Substitutions in a minibinder against a HigB family toxin

A phenylalanine on a loop of the target, right beside an arginine, is the landmark of this site. Next to that loop lie strands that mix hydrophobic side chains with a histidine and acidic groups. The target is a type II toxin-antitoxin system HigB family toxin from a Poribacteria bacterium, possibly a single domain of it, and the binder is a helical protein of 89 residues. All structures and binding outcomes here come from computation, not measurement.

Target sequence: MRIDRENELAKFAERHPNTRASLNHWAQLMREGSFKSIIELREAFGRVAPVKVRPKRFNRDSITLTVFNISGNDARLIAVVHYAKQVVIIDQVLTHDEYDTGNWRK

Starting binder: SEEERLAEEFEEFAKELKEAIRKEKGNGRGKEVAKRFYERAKELAERAEKHRDDPEMNAIFLIAKFLVISAEDGEEEGMLEALQKLEEM

In silico complex, binder last:
């Protein structure tokens, strides 16, 4: 799959060097693979969860994000997956603590 | 504010795109719909990117990027995926 905004991984790894190897591995698997569903993503990446975010402006509207565990529980990689085009759009990478605050989805 | 204006413009854009895809579904004109809406999706993504620290603007950014990717090659599969994403909205 193609990775859009892949430089966000390197930016996070500079701040959190212990995650660099796991992020590089994630990126390699993603580039080399073809995944048609979240089931296939889970087979390759382990813990992968869908999360809905609902912007206040849109009644009943939501966007489904895909969240990957990185380095066990050290980080969360948040993306939008375009299965038909085989593209992953990187939203952001957060530490476990940043993710648990919920500020990224308020 | 720019954020409020952007959100209003995106909501109108999403409605127009849904209607256009539904109208052209199954008649082979998906490429024309993609061409019509591609530049507007790019513009909205670029504007929303400037405000990504706001979760609402970030959501608009991610949806707009998804729609740009859907429209890149004008294939019907991409436009049907765009419609499915917009139907969730």
């Amino acid at each position: 799959m193609r990775i859009d905004r892949e430089n966000e991984l390197a930016k996070f790894a500079e701040r959190h060097p212990n995650t660099r190897a796991s992020l590089n591995h994630w990126a390699q698997l993603m580039r080399e693979g073809s995944f048609k569903s979240i089931i296939e993503l889970r087979e390759a990446f382990g813990r992968v969860a869908p999360v809905k975010v609902r912007p206040k402006r849109f009644n009943r509207d939501s966007i489904t994000l895909t969240v990957f565990n990185i380095s066990g529980n050290d980080a969360r990689l948040i993306a939008v997956v375009h299965y038909a085009k085989q593209v992953v759009i990187i939203d952001q990478v957060l530490t476990h603590d940043e993710y648990d605050t919920g500020n990224w989805r308020k | 504010s720019e954020e409020e204006r952007l959100a209003e413009e995106f909501e109108e854009f999403a409605k127009e795109l849904k209607e256009a895809i539904r109208k052209e579904k199954g008649n082979g004109r998906g490429k024309e719909v993609a061409k019509r809406f591609y530049e507007r999706a790019k513009e909205l993504a670029e504007r929303a990117e400037k405000h990504r620290d706001d979760p609402e603007m970030n959501a608009i950014f991610l949806i707009a990027k998804f729609l740009v990717i859907s429209a890149e090659d004008g294939e019907e599969e991409g436009m049907l995926e765009a419609l499915q994403k917009l139907e969730e909205m």

The binder lays its third helix across the strands, with its first helix near target Phe58 and its fourth near target His82 and Ala84. Each candidate is built on, and compared with, the best design so far, called the incumbent. Target residues are always marked as such, and all others belong to the binder.

The first candidate has alanine in place of Val68, a third-helix residue with no lasting contact with the target. Predicted affinity rises, and Ala68 is carried forward. The alanine makes no contact either, but Lys65 now lies against target Asp4 and Arg5, and the backbone of Glu88 hydrogen-bonds to that of target Ser62. The smaller side chain may let the helices settle differently.

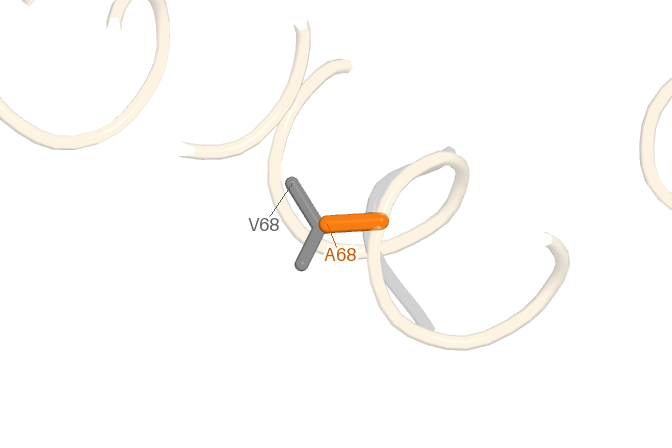
Alanine in place of Val68, with the old side chain gray and the new one orange; target residues, blue in these close-ups, are too distant to appear. Only one of the repeated predictions is pictured each time, with dashes for its possible hydrogen bonds; only those that persist from model to model count as bonds in the text.

Next come glutamate in place of Ala7, which touches target Arg57, and isoleucine in place of Phe66, which covers target Val80, His82 and Ile89. The calculation strongly disfavors the pair. Glu7 forms a salt bridge with target Arg57, while Glu56 loses its own, and Ile66 reaches only target Val80. Losing the broad aromatic face is the likelier cost, though neither substitution is tested alone.

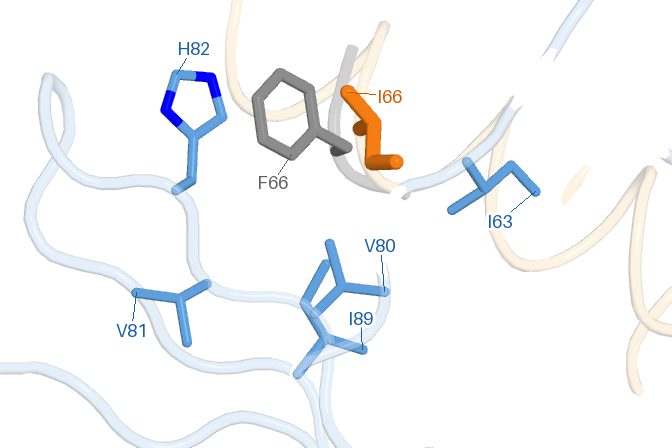
Isoleucine in place of Phe66, with target Val80, His82 and Ile89.

At the C-terminus, a candidate puts arginine in place of Glu88, whose backbone bonds to target Ser62, and histidine in place of Met89, which rests on target Phe58 and Asp61. Predicted affinity falls. Arg88 lies against target Arg60, and His89 finds no stable partner. Either the meeting of like charges or the lost hydrophobic contact could be responsible.

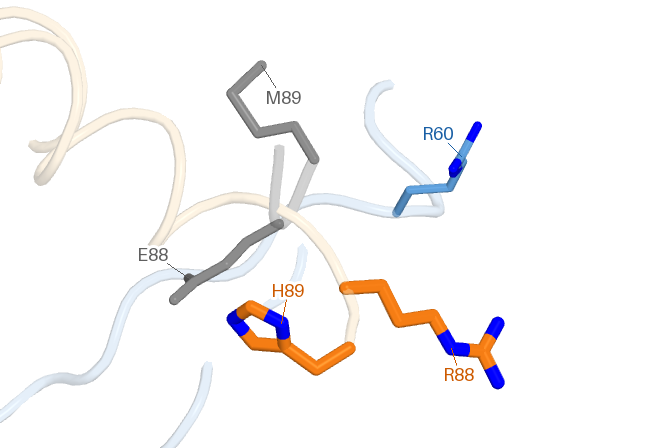
Arginine in place of Glu88 and histidine in place of Met89, near target Arg60, with the old binder laid onto the new pose.

Another combines serine in place of Glu88 with arginine in place of Glu56. At the start of the third helix, Glu56 touches target Pro55, Lys56 and Arg57, hydrogen-bonding to the loop's backbone and forming a salt bridge with the arginine. This candidate is disfavored by the calculation. Ser88 makes no lasting contact, and Arg56 sets a positive charge beside target Arg57, probably turning attraction into repulsion.

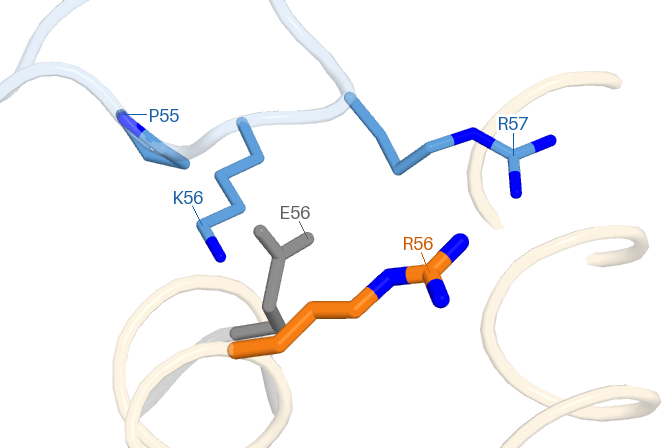
Arginine in place of Glu56, with target Pro55, Lys56 and Arg57.

Leucine in place of Ser70 changes a third-helix residue that hydrogen-bonds to target His82. Predicted affinity falls sharply. Leu70 leans on target Lys85, the binder moves on the target, and Phe66 and Ile69 lose contact with target Val80 and His82, respectively. Leucine cannot make the hydrogen bond and seems too bulky for this spot.

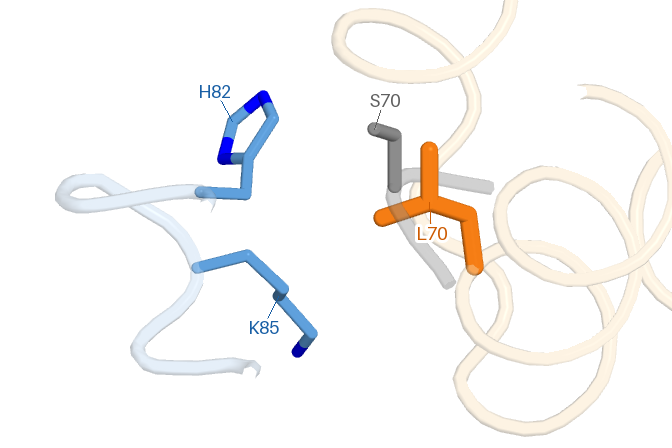
Leucine in place of Ser70, with target His82 and Lys85.

Two residues near target Phe58 change together, with histidine in place of Phe10, which lies against the ring, and alanine in place of Ile60, which only grazes it. The calculation comes out heavily against them. Both new residues touch target Phe58, and His10 adds a hydrogen bond to target Asn59. Smaller, less hydrophobic side chains may shelter the ring less well, or weaken the binder's own core.

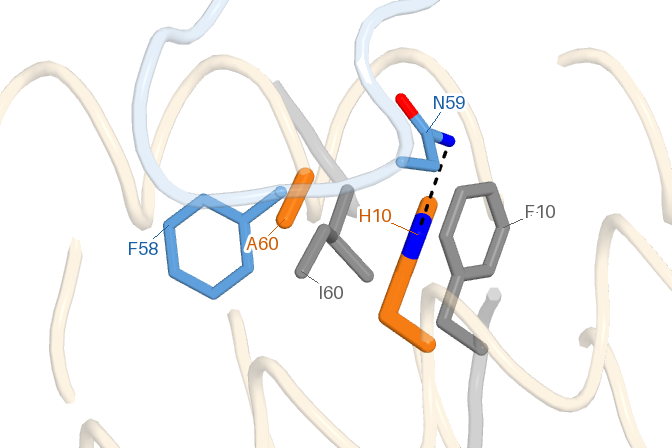
Histidine in place of Phe10 and alanine in place of Ile60, with target Phe58 and Asn59.

The following candidate carries tyrosine in place of Leu62, which sits on target Val80 and Asp91, and glutamine in place of Met89, the neighbor of target Phe58 and Asp61. There is a large fall in predicted affinity. Tyr62 reaches target Ile63, Val80 and Ile89 and hydrogen-bonds to target Asp91, while Gln89 turns to target Arg60. The binder is displaced, however, and Asn58 loses its bond to target Asp91, suggesting that the ring does not fit.

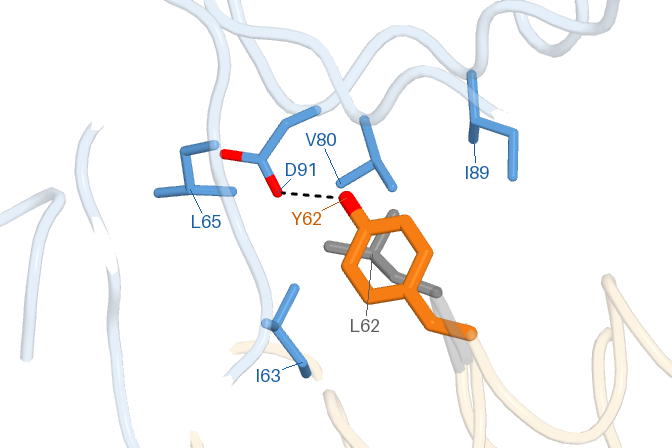
Tyrosine in place of Leu62, with target Ile63, Val80, Ile89 and Asp91.

Alanine in place of Glu88 shortens the fourth-helix residue whose backbone bonds to target Ser62. Predicted affinity drops. Ala88 merely brushes target Arg60, and the bond is gone. A backbone bond needs no particular side chain, so the glutamate may help indirectly, perhaps through its charge near a basic loop.

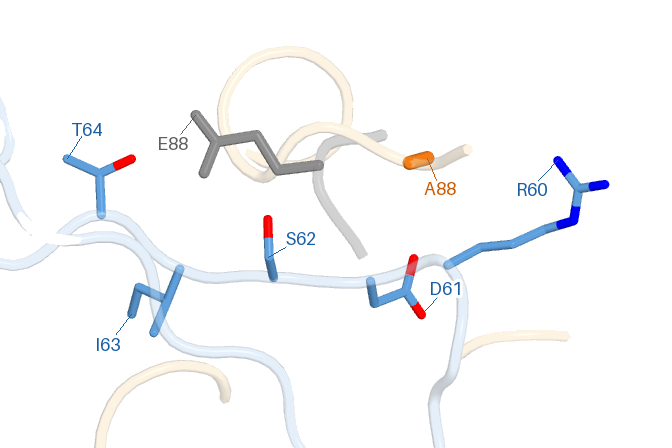
Alanine in place of Glu88, with target Arg60 through Thr64.

Threonine in place of Ser70 adds a methyl group to the hydrogen-bonding partner of target His82. The calculation disfavors it. Thr70 keeps the bond, but Glu77 and Glu81 no longer lie against target Ala84 and His82, respectively. Taken with the leucine result, this suggests there is little spare room here.

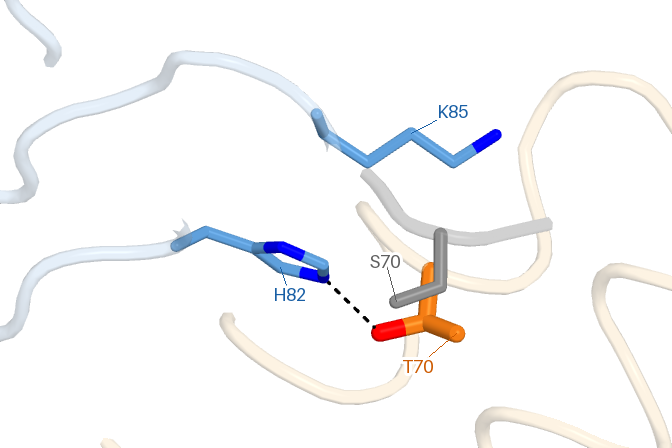
Threonine in place of Ser70, with target His82 and Lys85.

The next candidate has arginine in place of Lys65, which forms a salt bridge with target Asp4 and touches target Arg5 and Ile89, and methionine in place of Ala71, which is out of contact with the target. It is favored by the calculation and becomes the incumbent, with both substitutions. Arg65 keeps the same partners, Met71 gains none, and the backbone bond from Glu88 to target Ser62 disappears. The contacts do not explain the gain.

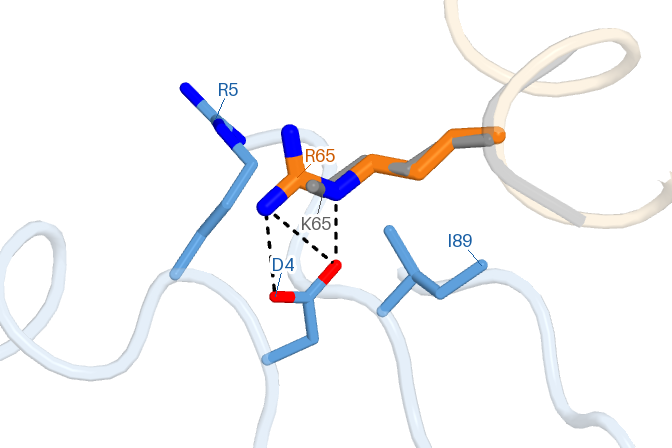
Arginine in place of Lys65, with target Asp4, Arg5 and Ile89.

Glutamine in place of Glu56, now touching target Pro55 and Arg57, comes with lysine in place of Arg65, the salt-bridge partner of target Asp4. Predicted affinity holds about level, and the incumbent stays. Gln56 keeps the same neighbors and Lys65 keeps the bridge. Unless the effects cancel, position 56 tolerates a neutral residue and either basic residue serves at 65.

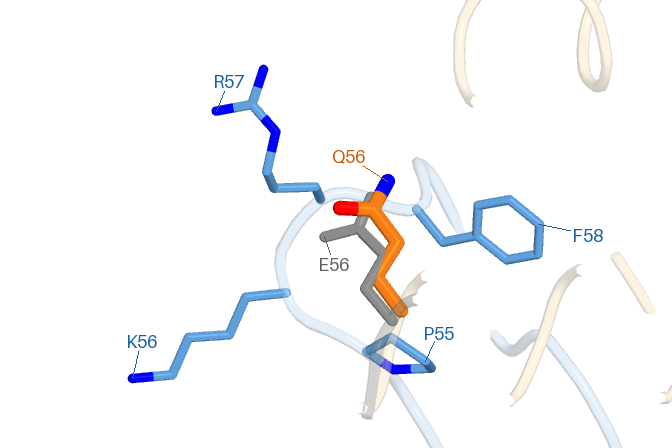
Glutamine in place of Glu56, with target Pro55 through Phe58.

Then comes proline in place of Glu11, a first-helix residue in a salt bridge with target Arg57, along with leucine in place of Ala59, which touches target Pro55. Predicted affinity rises, and both pass into the new incumbent. Pro11 rests on target Phe58, as Ile60 does again, and Leu59 spans target Val53 and Pro55. Lys85 also gains a hydrogen bond to the backbone of target Thr64. Fuller hydrophobic coverage plausibly outweighs the lost bridge, but the credit cannot be divided.

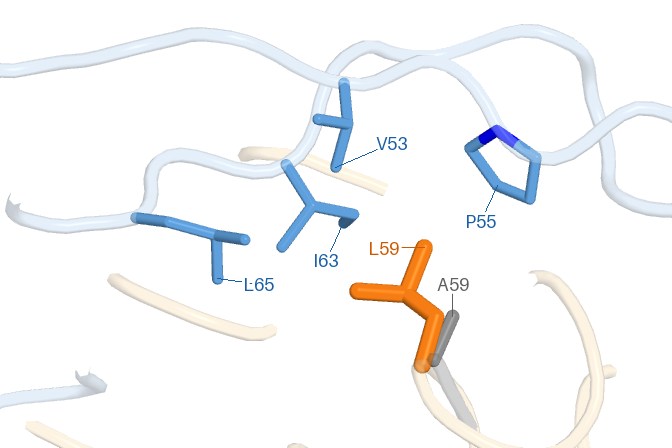
Leucine in place of Ala59, with target Val53, Pro55, Ile63 and Leu65.

A further candidate puts lysine in place of Glu56, which in this incumbent pairs with target Arg57, and serine in place of Leu62, which covers target Val80 and Asp91. It is strongly disfavored by the calculation. Lys56 brings a like charge up to the arginine, and Ser62 hydrogen-bonds to the aspartate but leaves the valine. Repulsion and lost hydrophobic contact may both contribute.

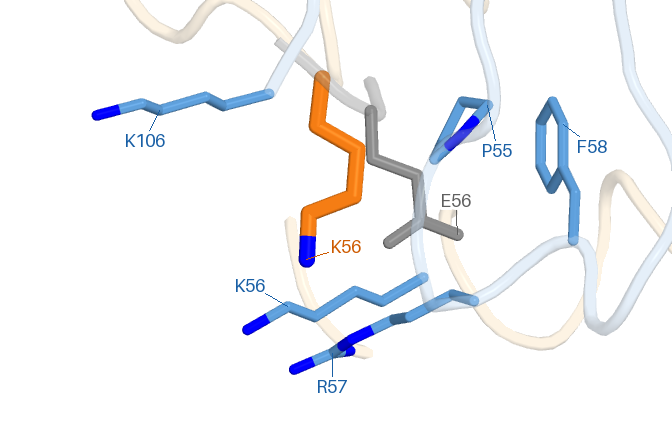
Lysine in place of Glu56, with target Pro55, Lys56, Arg57, Phe58 and Lys106.

Alanine in place of Pro11, beside target Phe58, is paired with lysine in place of Phe66, which spans target Val80, His82 and Ile89. Predicted affinity falls steeply. Ala11 still touches the ring, whereas Lys66 loses target Ile89, and Glu81 loses its hydrogen bonds to target His82 and Tyr83. A charge on this largely hydrophobic patch is the more likely culprit.

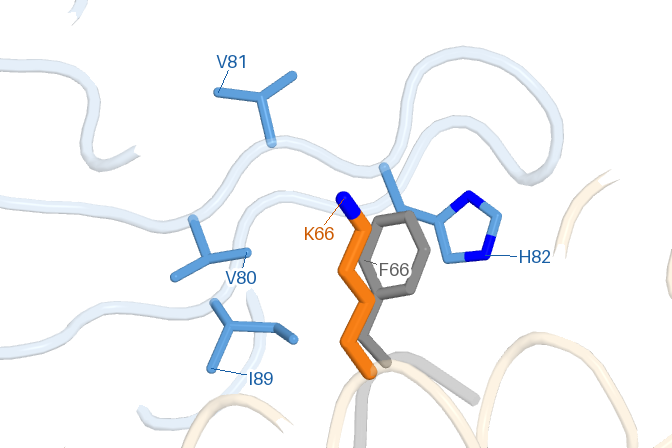
Lysine in place of Phe66, with target Val80, His82 and Ile89.

Valine in place of Leu59, which touches target Val53 and Pro55, accompanies leucine in place of Lys85, which bonds to the backbone of target Thr64. The calculation finds little difference, so neither is kept. Val59 trades target Val53 for target Ile63, and Leu85 has no lasting contact. Position 59 appears to accept either aliphatic residue, and the lysine's bond seems dispensable.

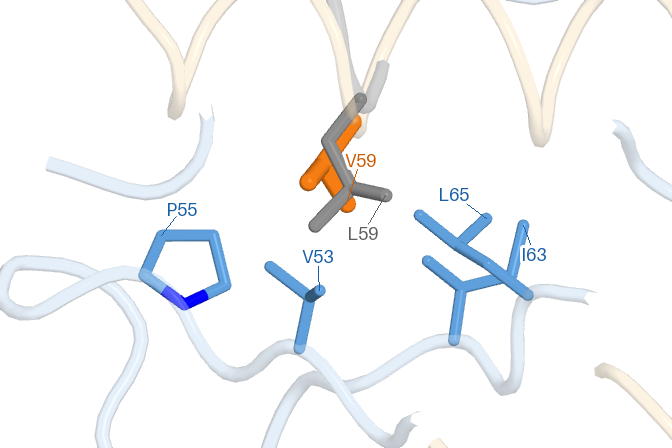
Valine in place of Leu59, with target Val53, Pro55, Ile63 and Leu65.

Another candidate has leucine in place of Phe10, against target Phe58, and phenylalanine in place of Leu62, on target Val80 and Asp91. Predicted affinity ends up far lower. Leu10 still meets the ring, and Phe62 extends to target Ile89 and Ile90, while Arg65 loses its contact with target Ile89. The larger residue may crowd its neighbor, and losing the aromatic at position 10 may also cost something.

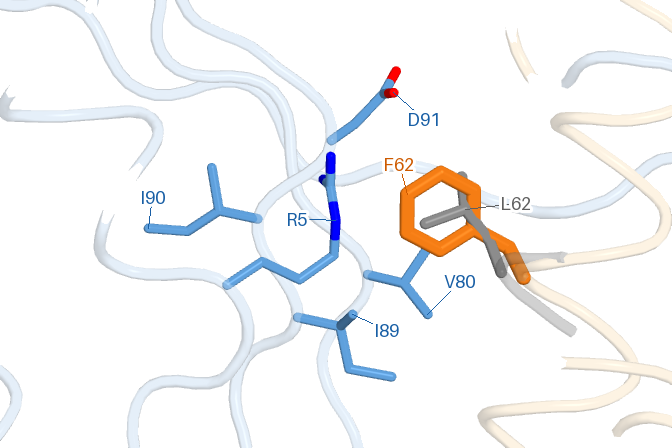
Phenylalanine in place of Leu62, with target Arg5, Val80, Ile89, Ile90 and Asp91.

Proline in place of Glu56, the partner of target Arg57, is tried with leucine in place of Ile69, which touches target His82, Lys85, Val87 and Ile89. Predicted affinity is essentially unchanged, and the incumbent stands. Pro56 lies along target Pro55, Arg57 and Phe58, and Leu69 keeps only target Val87 and Ile89. Avoiding a positive charge at 56 seems to matter more than keeping the salt bridge.

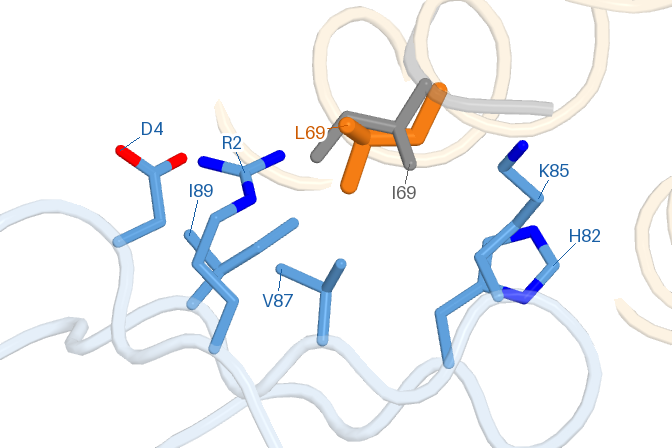
Leucine in place of Ile69, with target His82, Lys85, Val87 and Ile89.

Tyrosine in place of Glu88 alters a residue that now hydrogen-bonds to the backbone of target Thr64. The substitution is disfavored by the calculation. Tyr88 only skims target Arg60, Asp61 and Ser62, Lys85 also loses its bond to target Thr64, and Met89 leaves target Phe58 and Ile63. Glutamate may help hold this end of the binder in position.

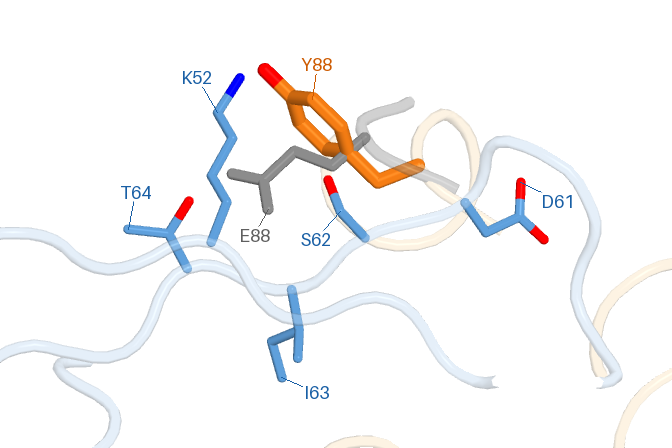
Tyrosine in place of Glu88, with target Lys52 and Asp61 through Thr64.

Methionine in place of Leu62, over target Val80 and Asp91, comes with methionine in place of Glu81, which hydrogen-bonds to target His82 and the backbone of target Tyr83 and Ala84. Predicted affinity falls. Met81 keeps those neighbors but none of the bonds, and Met62 spreads to target Ile89 and Ile90 as Arg65 leaves target Ile89. Lost hydrogen bonds, crowding or both could account for it.

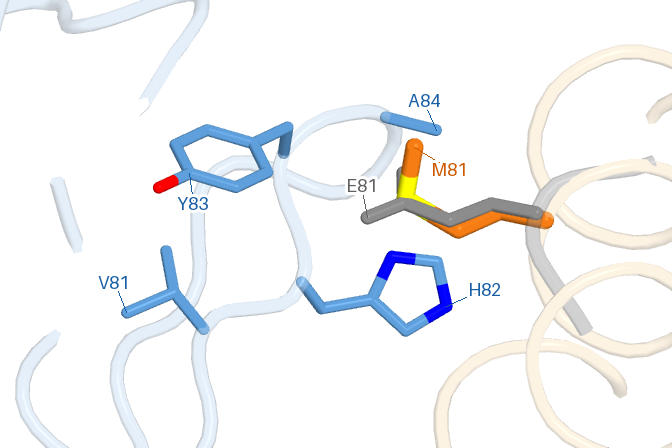
Methionine in place of Glu81, with target Val81 through Ala84.

The best design overall carries Pro11, Leu59, Arg65, Ala68 and Met71. Its predicted affinity is far above that of the starting binder, and its interface is modelled with confidence.

Final binder: SEEERLAEEFPEFAKELKEAIRKEKGNGRGKEVAKRFYERAKELAERAEKHRDDPEMNLIFLIARFLAISMEDGEEEGMLEALQKLEEM

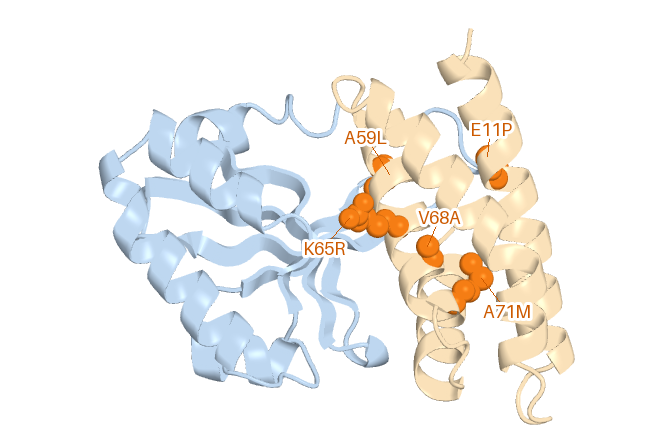
The final complex, with the target pale blue, the binder pale orange and the side chains that differ from the start as orange spheres.

The predictions favor a third helix that presents a hydrophobic face to the target's strands: leucine at 62 on target Val80, phenylalanine at 66 across target Val80, His82 and Ile89, and isoleucine or leucine at 69. Around target Phe58 they favor Phe10, Pro11, Ile60 and Met89, with leucine or valine at 59 beside target Pro55. These preferences all rest on paired substitutions, so they are provisional.

Among polar positions, the clearest computed preferences are for a small serine at 70, facing target His82, and glutamate at 88. The favored design also keeps a basic residue at 65 for target Asp4, an acidic or neutral one at 56 beside target Arg57, and a hydrogen-bonding glutamate at 81. Away from the contact surface, alanine is favored over valine at 68. The calculations argue against a positive charge at 56, extra bulk at 70, an aromatic or small polar residue at 62, and giving up the ring at 10 or 66, even when the replacement makes new contacts.